Client: What are the two sequences?

Consultant: The target is a phage ABA sandwich domain-containing protein from Geobacteraceae, possibly just one domain of it: MGIYTHKALDLLEKHQLDAAIAEKFLGWKLEDDPEKSSCKRWFDENGKPTKYGTGCGMKLFHPSEDLNIAFPEIIERLKESNLTITCTVACDIYTCGIYNDKQREMAHWYDETLGVAICKAALKLLIRKAKKESPQ

The starting design is a 74-residue minibinder: MRRRDRSRVRIVLFLRDRAGRRRVAVIEREQEGPPGEVLRALFRNARALFLAKLGARARDYTLVAVRVTFLPDR

This is the structural model for those sequences.
Amino acid sequence: MGIYTHKALDLLEKHQLDAAIAEKFLGWKLEDDPEKSSCKRWFDENGKPTKYGTGCGMKLFHPSEDLNIAFPEIIERLKESNLTITCTVACDIYTCGIYNDKQREMAHWYDETLGVAICKAALKLLIRKAKKESPQ
Amino acid sequence: MRRRDRSRVRIVLFLRDRAGRRRVAVIEREQEGPPGEVLRALFRNARALFLAKLGARARDYTLVAVRVTFLPDR
């Protein structure tokens, strides 16, 4: 399981970005649903089912396009880690910034879509944490 | 509207005066509703917030950017 590079992160399309958030940021796995075998469900990092899946009455996981997904699943998790999130708009460009408790910027990303900016900023934070924990 | 869907927000209006100098105006308030909807509404209504905050002085400035921070609960 490789860590995304900055260039690879920049090139992700929305559906790839949504999957990366589920898999890399949240630690989820997409598996066959035991009760609805024609559908897949996202299971959390503890192996428990989430409300998200690929159909069959389950909600689609697309935080890049739906802020009502991005806030509870990304923003609130960042807040639980004592991080502050800001969102800025200028000239129809959105920026998401993530700051630590000393107000130092840990990650930022901009995009024409706010959900994309949030998702890519969150993945960039993950990349930076992986680099910090590597002595190289 | 559920009570746990209240957000304390800081809104920073980034302004440029006629000389090109940067200025800011700050609004802090509590908003009801899901945070994603609150954020979208604040960005959609940014010009109205600018006009309400500055009144007649708004003609002396250009609104350059709007930043929203969701403040921690107390």

Client: Where do they meet?

Consultant: At target strand residues 84 to 90 and a neighbouring patch that includes L67, N68, F71 and Y94. The binder's third strand pairs with that strand, V66 and V68 making backbone hydrogen bonds to target V89 and C87. The binder's first helix lays P35, L39 and F43 on the largely hydrophobic patch.

All the structures and outcomes here are predictions from models, untested by experiment. Each mutant is compared with the template, the best design so far.

Client: How would you describe the impact of V66T on binding?

Consultant: Negligible, most likely. This binder strand position holds target V89 through the backbone, and threonine, branched like valine and comfortable in strands, preserves that bond. Binder T69 gains a hydrogen bond to target T86, but the template stays.

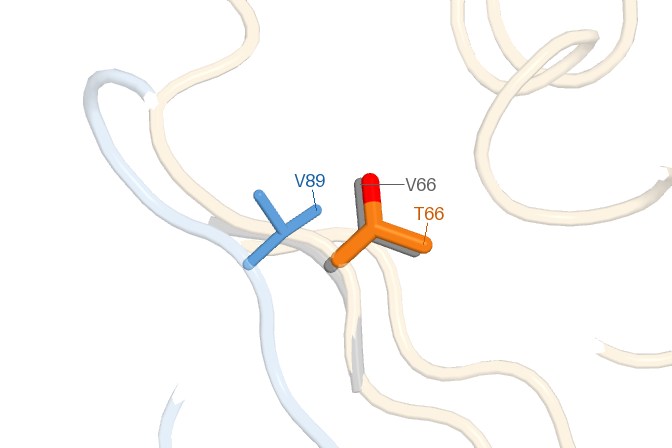
V66T near target V89, with the old side chain in gray, the new one in orange and target residues in blue. Only one of the repeated predictions is pictured each time, with dashes for its possible hydrogen bonds; some don't hold up in repeat predictions, and the text doesn't count them.

Client: True or false: with L39F and R67E, the binder no longer binds as well as the template.

Consultant: True, it is predicted to bind less well. In the binder's helix, F39 keeps leucine's contacts with target C87 and L114 but loses F71. On its strand, E67 still lies against target T86 and T88, without arginine's hydrogen bond to T88. Either loss could matter, and a new bond from binder T69 to target T86 does not compensate.

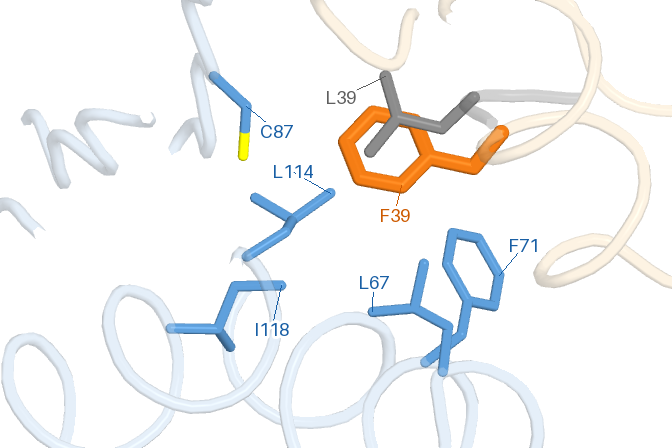
L39F with target L67, F71, C87, L114 and I118.

Client: What consequence do P35L and V66F have?

Consultant: Predicted binding becomes weaker. Binder P35 rests on the ring of target F71, whereas leucine meets E76, a less natural partner for a hydrophobic side chain. F66 keeps the backbone bond to target V89, and binder F70 adds one to target I85. Lost ring packing may explain the drop, but the bulkier F66 could also contribute.

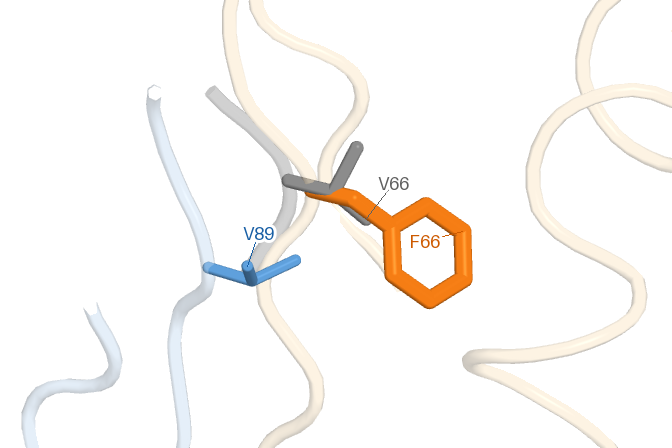
V66F beside target V89.

Client: Do F43Y and T69E make this a weaker binder?

Consultant: No, modelled binding is about the same. Binder F43 packs against target C87, T88, V89, Y94 and L114. Tyrosine retains the V89 and Y94 packing and hydrogen-bonds to the C87 backbone. Binder E69 only grazes target T86, where threonine packed, while binder F70 gains contacts with target I85 and C87, and binder P72 with target N82. Gains and losses may cancel; neither mutation is kept.

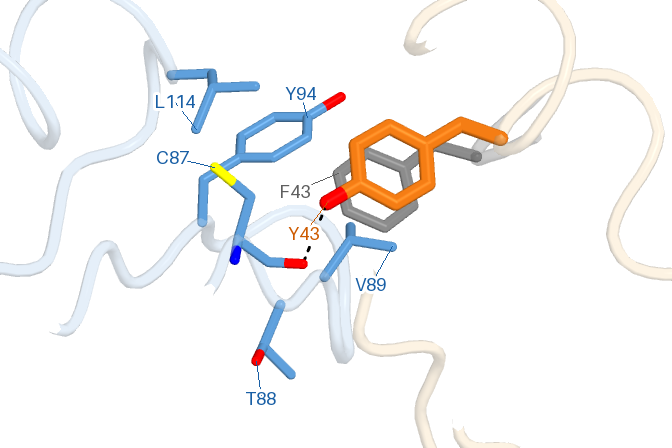
F43Y among target C87, T88, V89, Y94 and L114.

Client: How would you describe the impact of F70Y?

Consultant: Probably negligible, by the predictions. Either ring at this position on the binder's third strand packs against target F71, and the added hydroxyl finds no partner on the target. The template is unchanged.

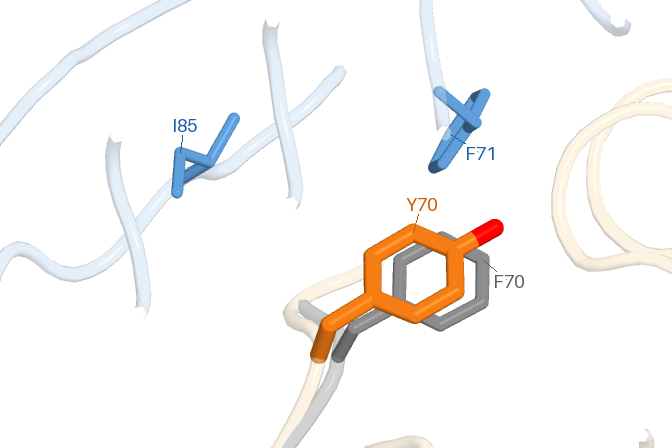
F70Y with target F71 and I85.

Client: True or false: R67Y together with F70Y leaves the binder behind the template.

Consultant: True, and predicted binding falls far behind. No reliable binding arrangement emerges, so the new contacts are unknown. Since F70Y alone is tolerated, suspicion falls on R67Y or the combination. A rigid ring may be a poor substitute for the flexible arginine that lies across target T86 and T88 and hydrogen-bonds to the latter.

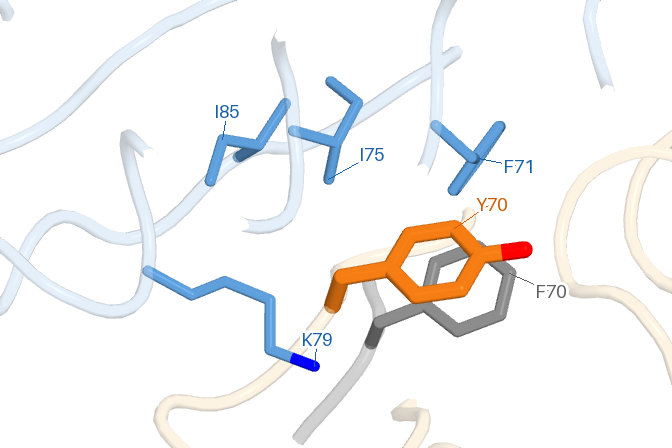
F70Y, in the mutant also carrying R67Y, with target F71, I75, K79 and I85.

Client: What consequence do F43Q and A48T have?

Consultant: Essentially none for predicted binding, although the binder shifts position. Q43 gives up phenylalanine's packing on target residues 87 to 89, lies against target L67, Y94 and L114, and forms hydrogen bonds with the last two. Binder L42 takes over target C87 and V89, which may compensate, and binder L39 reaches target L67. Helix position 48 of the binder makes no lasting contact either way. The template stays.

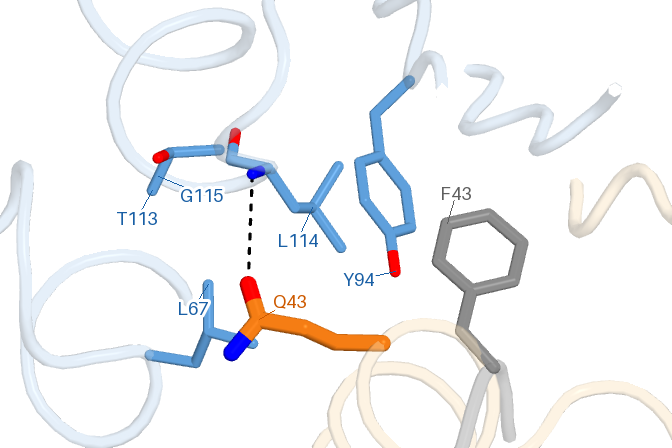
F43Q, with the old binder laid onto the new pose, near target L67, Y94, T113, L114 and G115.

Client: Do R40Q and V66T make it a weaker binder?

Consultant: No, a stronger one in the predictions. Binder R40 only brushes target L67, whereas glutamine packs against it, and a shorter, uncharged side chain plausibly suits that leucine better. T66 keeps the backbone bond to target V89, and binder T69 trades packing on target T86 for a hydrogen bond. V66T alone is neutral, so the gain points to R40Q, perhaps in combination with it. Both enter the template.

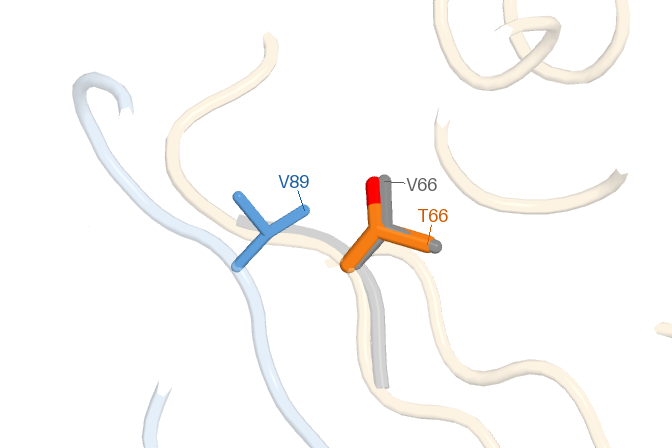
V66T, in the mutant also carrying R40Q, beside target V89.

Client: How would you describe the impact of L39V?

Consultant: Positive, most likely, so it joins the template. Valine keeps this helix position on target F71 and L114 but lets go of C87. Binder F43 loses target L114, and binder T69 returns from hydrogen bonding to packing on target T86. These contacts don't explain the predicted gain; perhaps a smaller side chain lets the helix settle more comfortably.

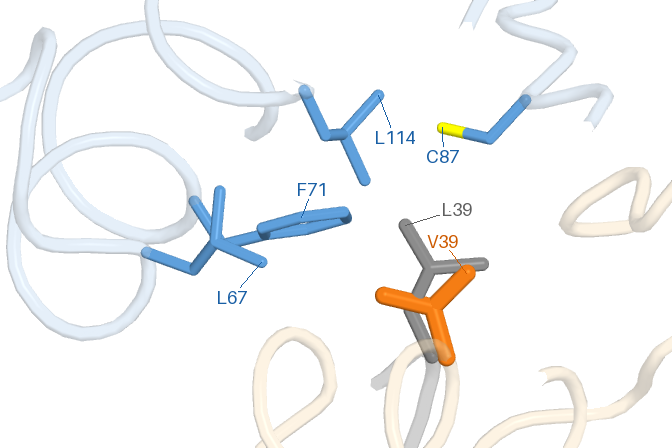
L39V with target L67, F71, C87 and L114.

Client: True or false: with A65E and T66S, the binder no longer matches the template.

Consultant: True, it is expected to bind far less well. Binder A65 sits against target A90; glutamate keeps that contact and extends to T88, while S66 preserves the backbone bond to target V89. With no contact lost, the cause is uncertain. A charged side chain may fit poorly against the small, nonpolar A90, or serine may support the strand less well than threonine.

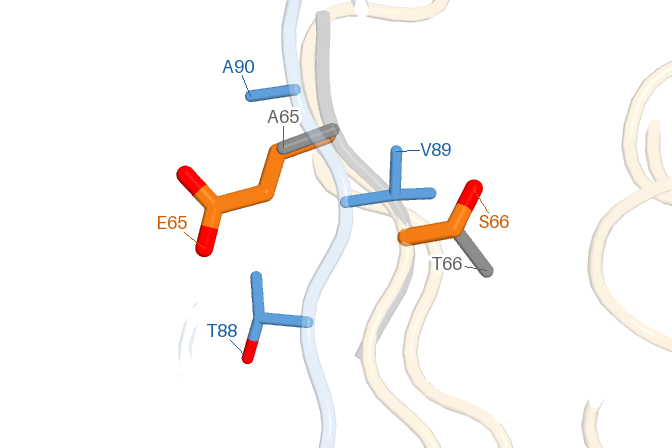
A65E and T66S with target T88, V89 and A90.

Client: What consequence does F70Y have on the current template?

Consultant: Predicted binding becomes weaker. The binder's ring packs on target F71 before and after, so the contacts offer no explanation. A mutation that is neutral in the starting design can evidently carry a cost in another background, and F70 stays.

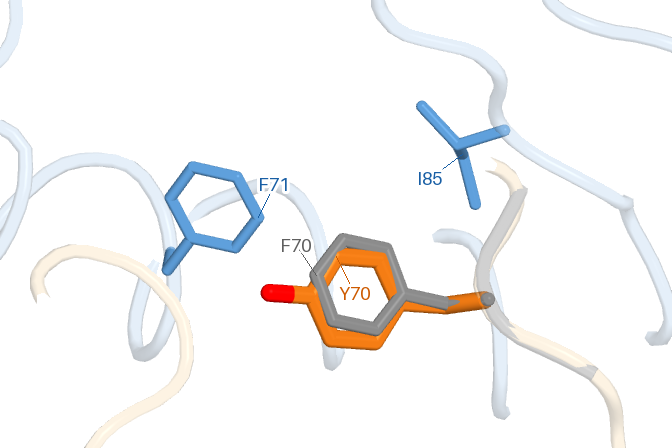
F70Y on the current template, with target F71 and I85.

Client: Does V24R weaken the binder?

Consultant: No, computed binding is about the same. This position is on the binder's second strand, where neither valine nor arginine stays in touch with the target. The added charge seemingly has nothing to engage, and it is not kept.

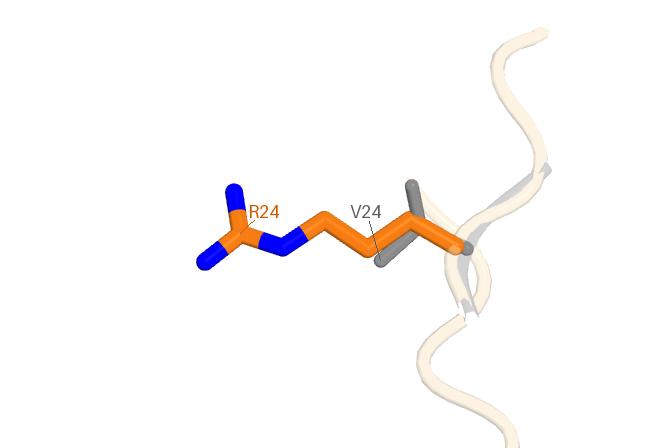
V24R, with no target residue close enough to be drawn.

Client: How would you describe the impact of F43L and A65V?

Consultant: Strongly negative, most likely. Binder L43 touches the same target residues as phenylalanine, C87, T88, V89 and Y94, and binder V65 still meets target A90. However, binder R67 loses its hydrogen bond to target T88. Leucine may fill the patch less well, or valine may crowd the strand pairing. Like the A65E mutant, this one enlarges A65 and fares much worse in the predictions, though neither isolates that change.

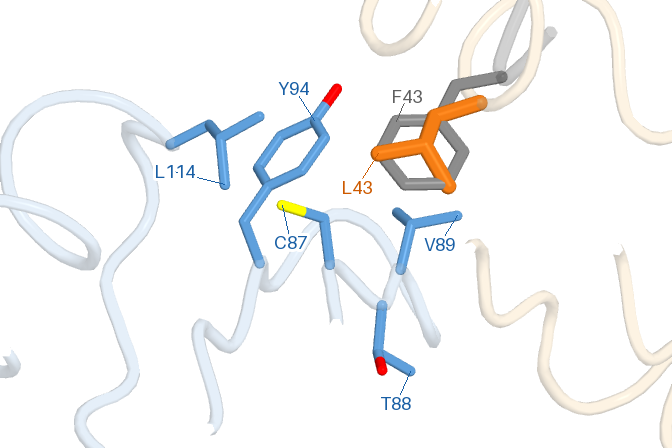
F43L among target C87, T88, V89, Y94 and L114.

Client: True or false: with P35Q, the binder no longer binds as well as the template.

Consultant: False; it is predicted to bind about as well. Glutamine keeps proline's packing on target F71 and adds a hydrogen bond to target K79. Such a bond probably gains little when water competes for both partners. The template keeps P35.

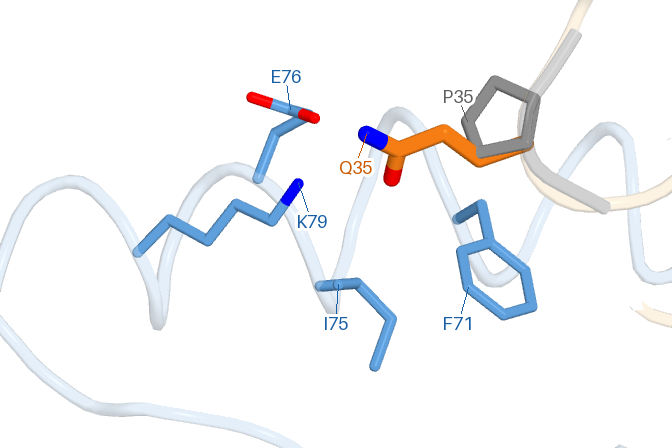
P35Q with target F71, I75, E76 and K79.

Client: What consequence do V12T and G36L have?

Consultant: Predicted binding becomes stronger, and both are carried forward. Binder G36, lacking a side chain, scarcely reaches target L67 and F71; leucine packs against both, and against N68. Binder S7 gains a hydrogen bond to target K79, binder P35 reaches target E76, binder F70 moves from target F71 to K79, and binder Q40 leaves target L67. Position 12, on the binder's first strand, makes no steady target contact. Filling the hydrophobic gap is the likelier explanation, but the mutations are not tested separately.

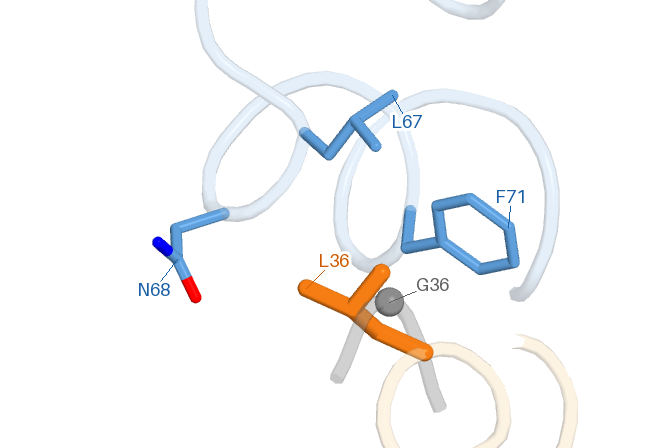
G36L against target L67, N68 and F71.

Client: Does L15I make this a weaker binder?

Consultant: No, expected binding is essentially unchanged. One hydrophobic residue replaces another on the binder's first strand, and neither has a stable contact with the target. The template stays.

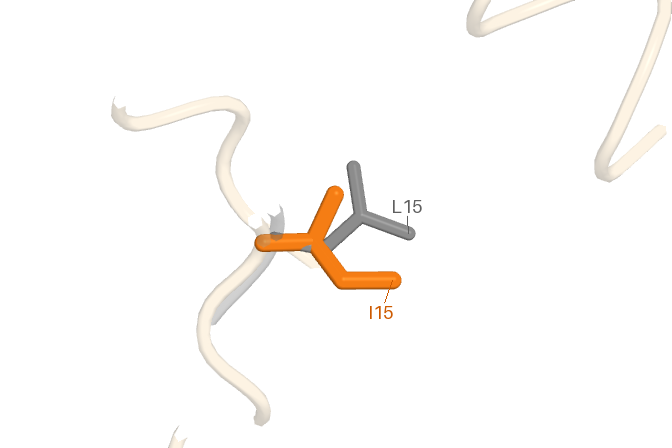
L15I, with no target residue near enough to be shown.

Client: Which design is best overall?

Consultant: The one carrying V12T, G36L, L39V, R40Q and V66T, predicted to bind far better than the start, with a confidently modelled interface: MRRRDRSRVRITLFLRDRAGRRRVAVIEREQEGPPLEVVQALFRNARALFLAKLGARARDYTLVATRVTFLPDR

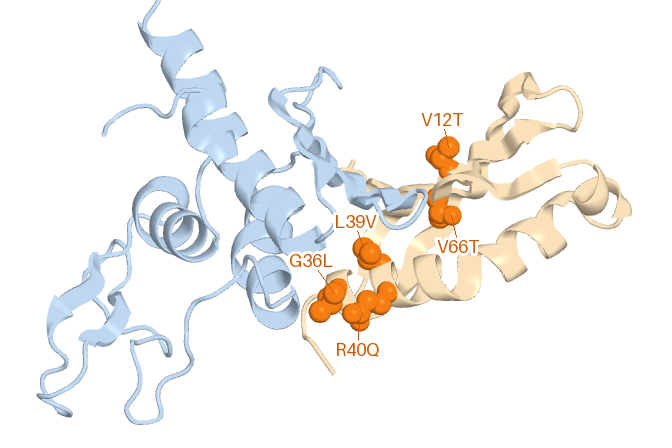
The whole final complex, with the target in pale blue, the binder in pale orange and side chains that differ from the start as orange spheres.

Client: So what does this target want from a binder?

Consultant: The predictions favor a paired strand with a hydrophobic helix face beside it. Binder positions 66, 68 and 70 make backbone bonds to target V89, C87 and I85, and valine or threonine suits 66. Along that strand, they favor small A65 against target A90, R67 across target T86 and T88, and phenylalanine over tyrosine at 70.

On the binder's helix, they favor leucine at 36 against target L67 and F71, compact valine at 39, and uncharged glutamine at 40, although its contact does not persist. Position 35 does well with proline or glutamine touching target F71. Phenylalanine at 43 covers target residues 87 to 89 and Y94, though mutants with tyrosine or glutamine, which add hydrogen bonds, hold level.

The predictions suggest avoiding larger residues at binder position 65, replacements for R67, and mutations that pull 35 or 39 off target F71, though all these warnings come from paired mutations. An extra hydrogen bond alone, or a single change away from the interface, brings no predicted gain here.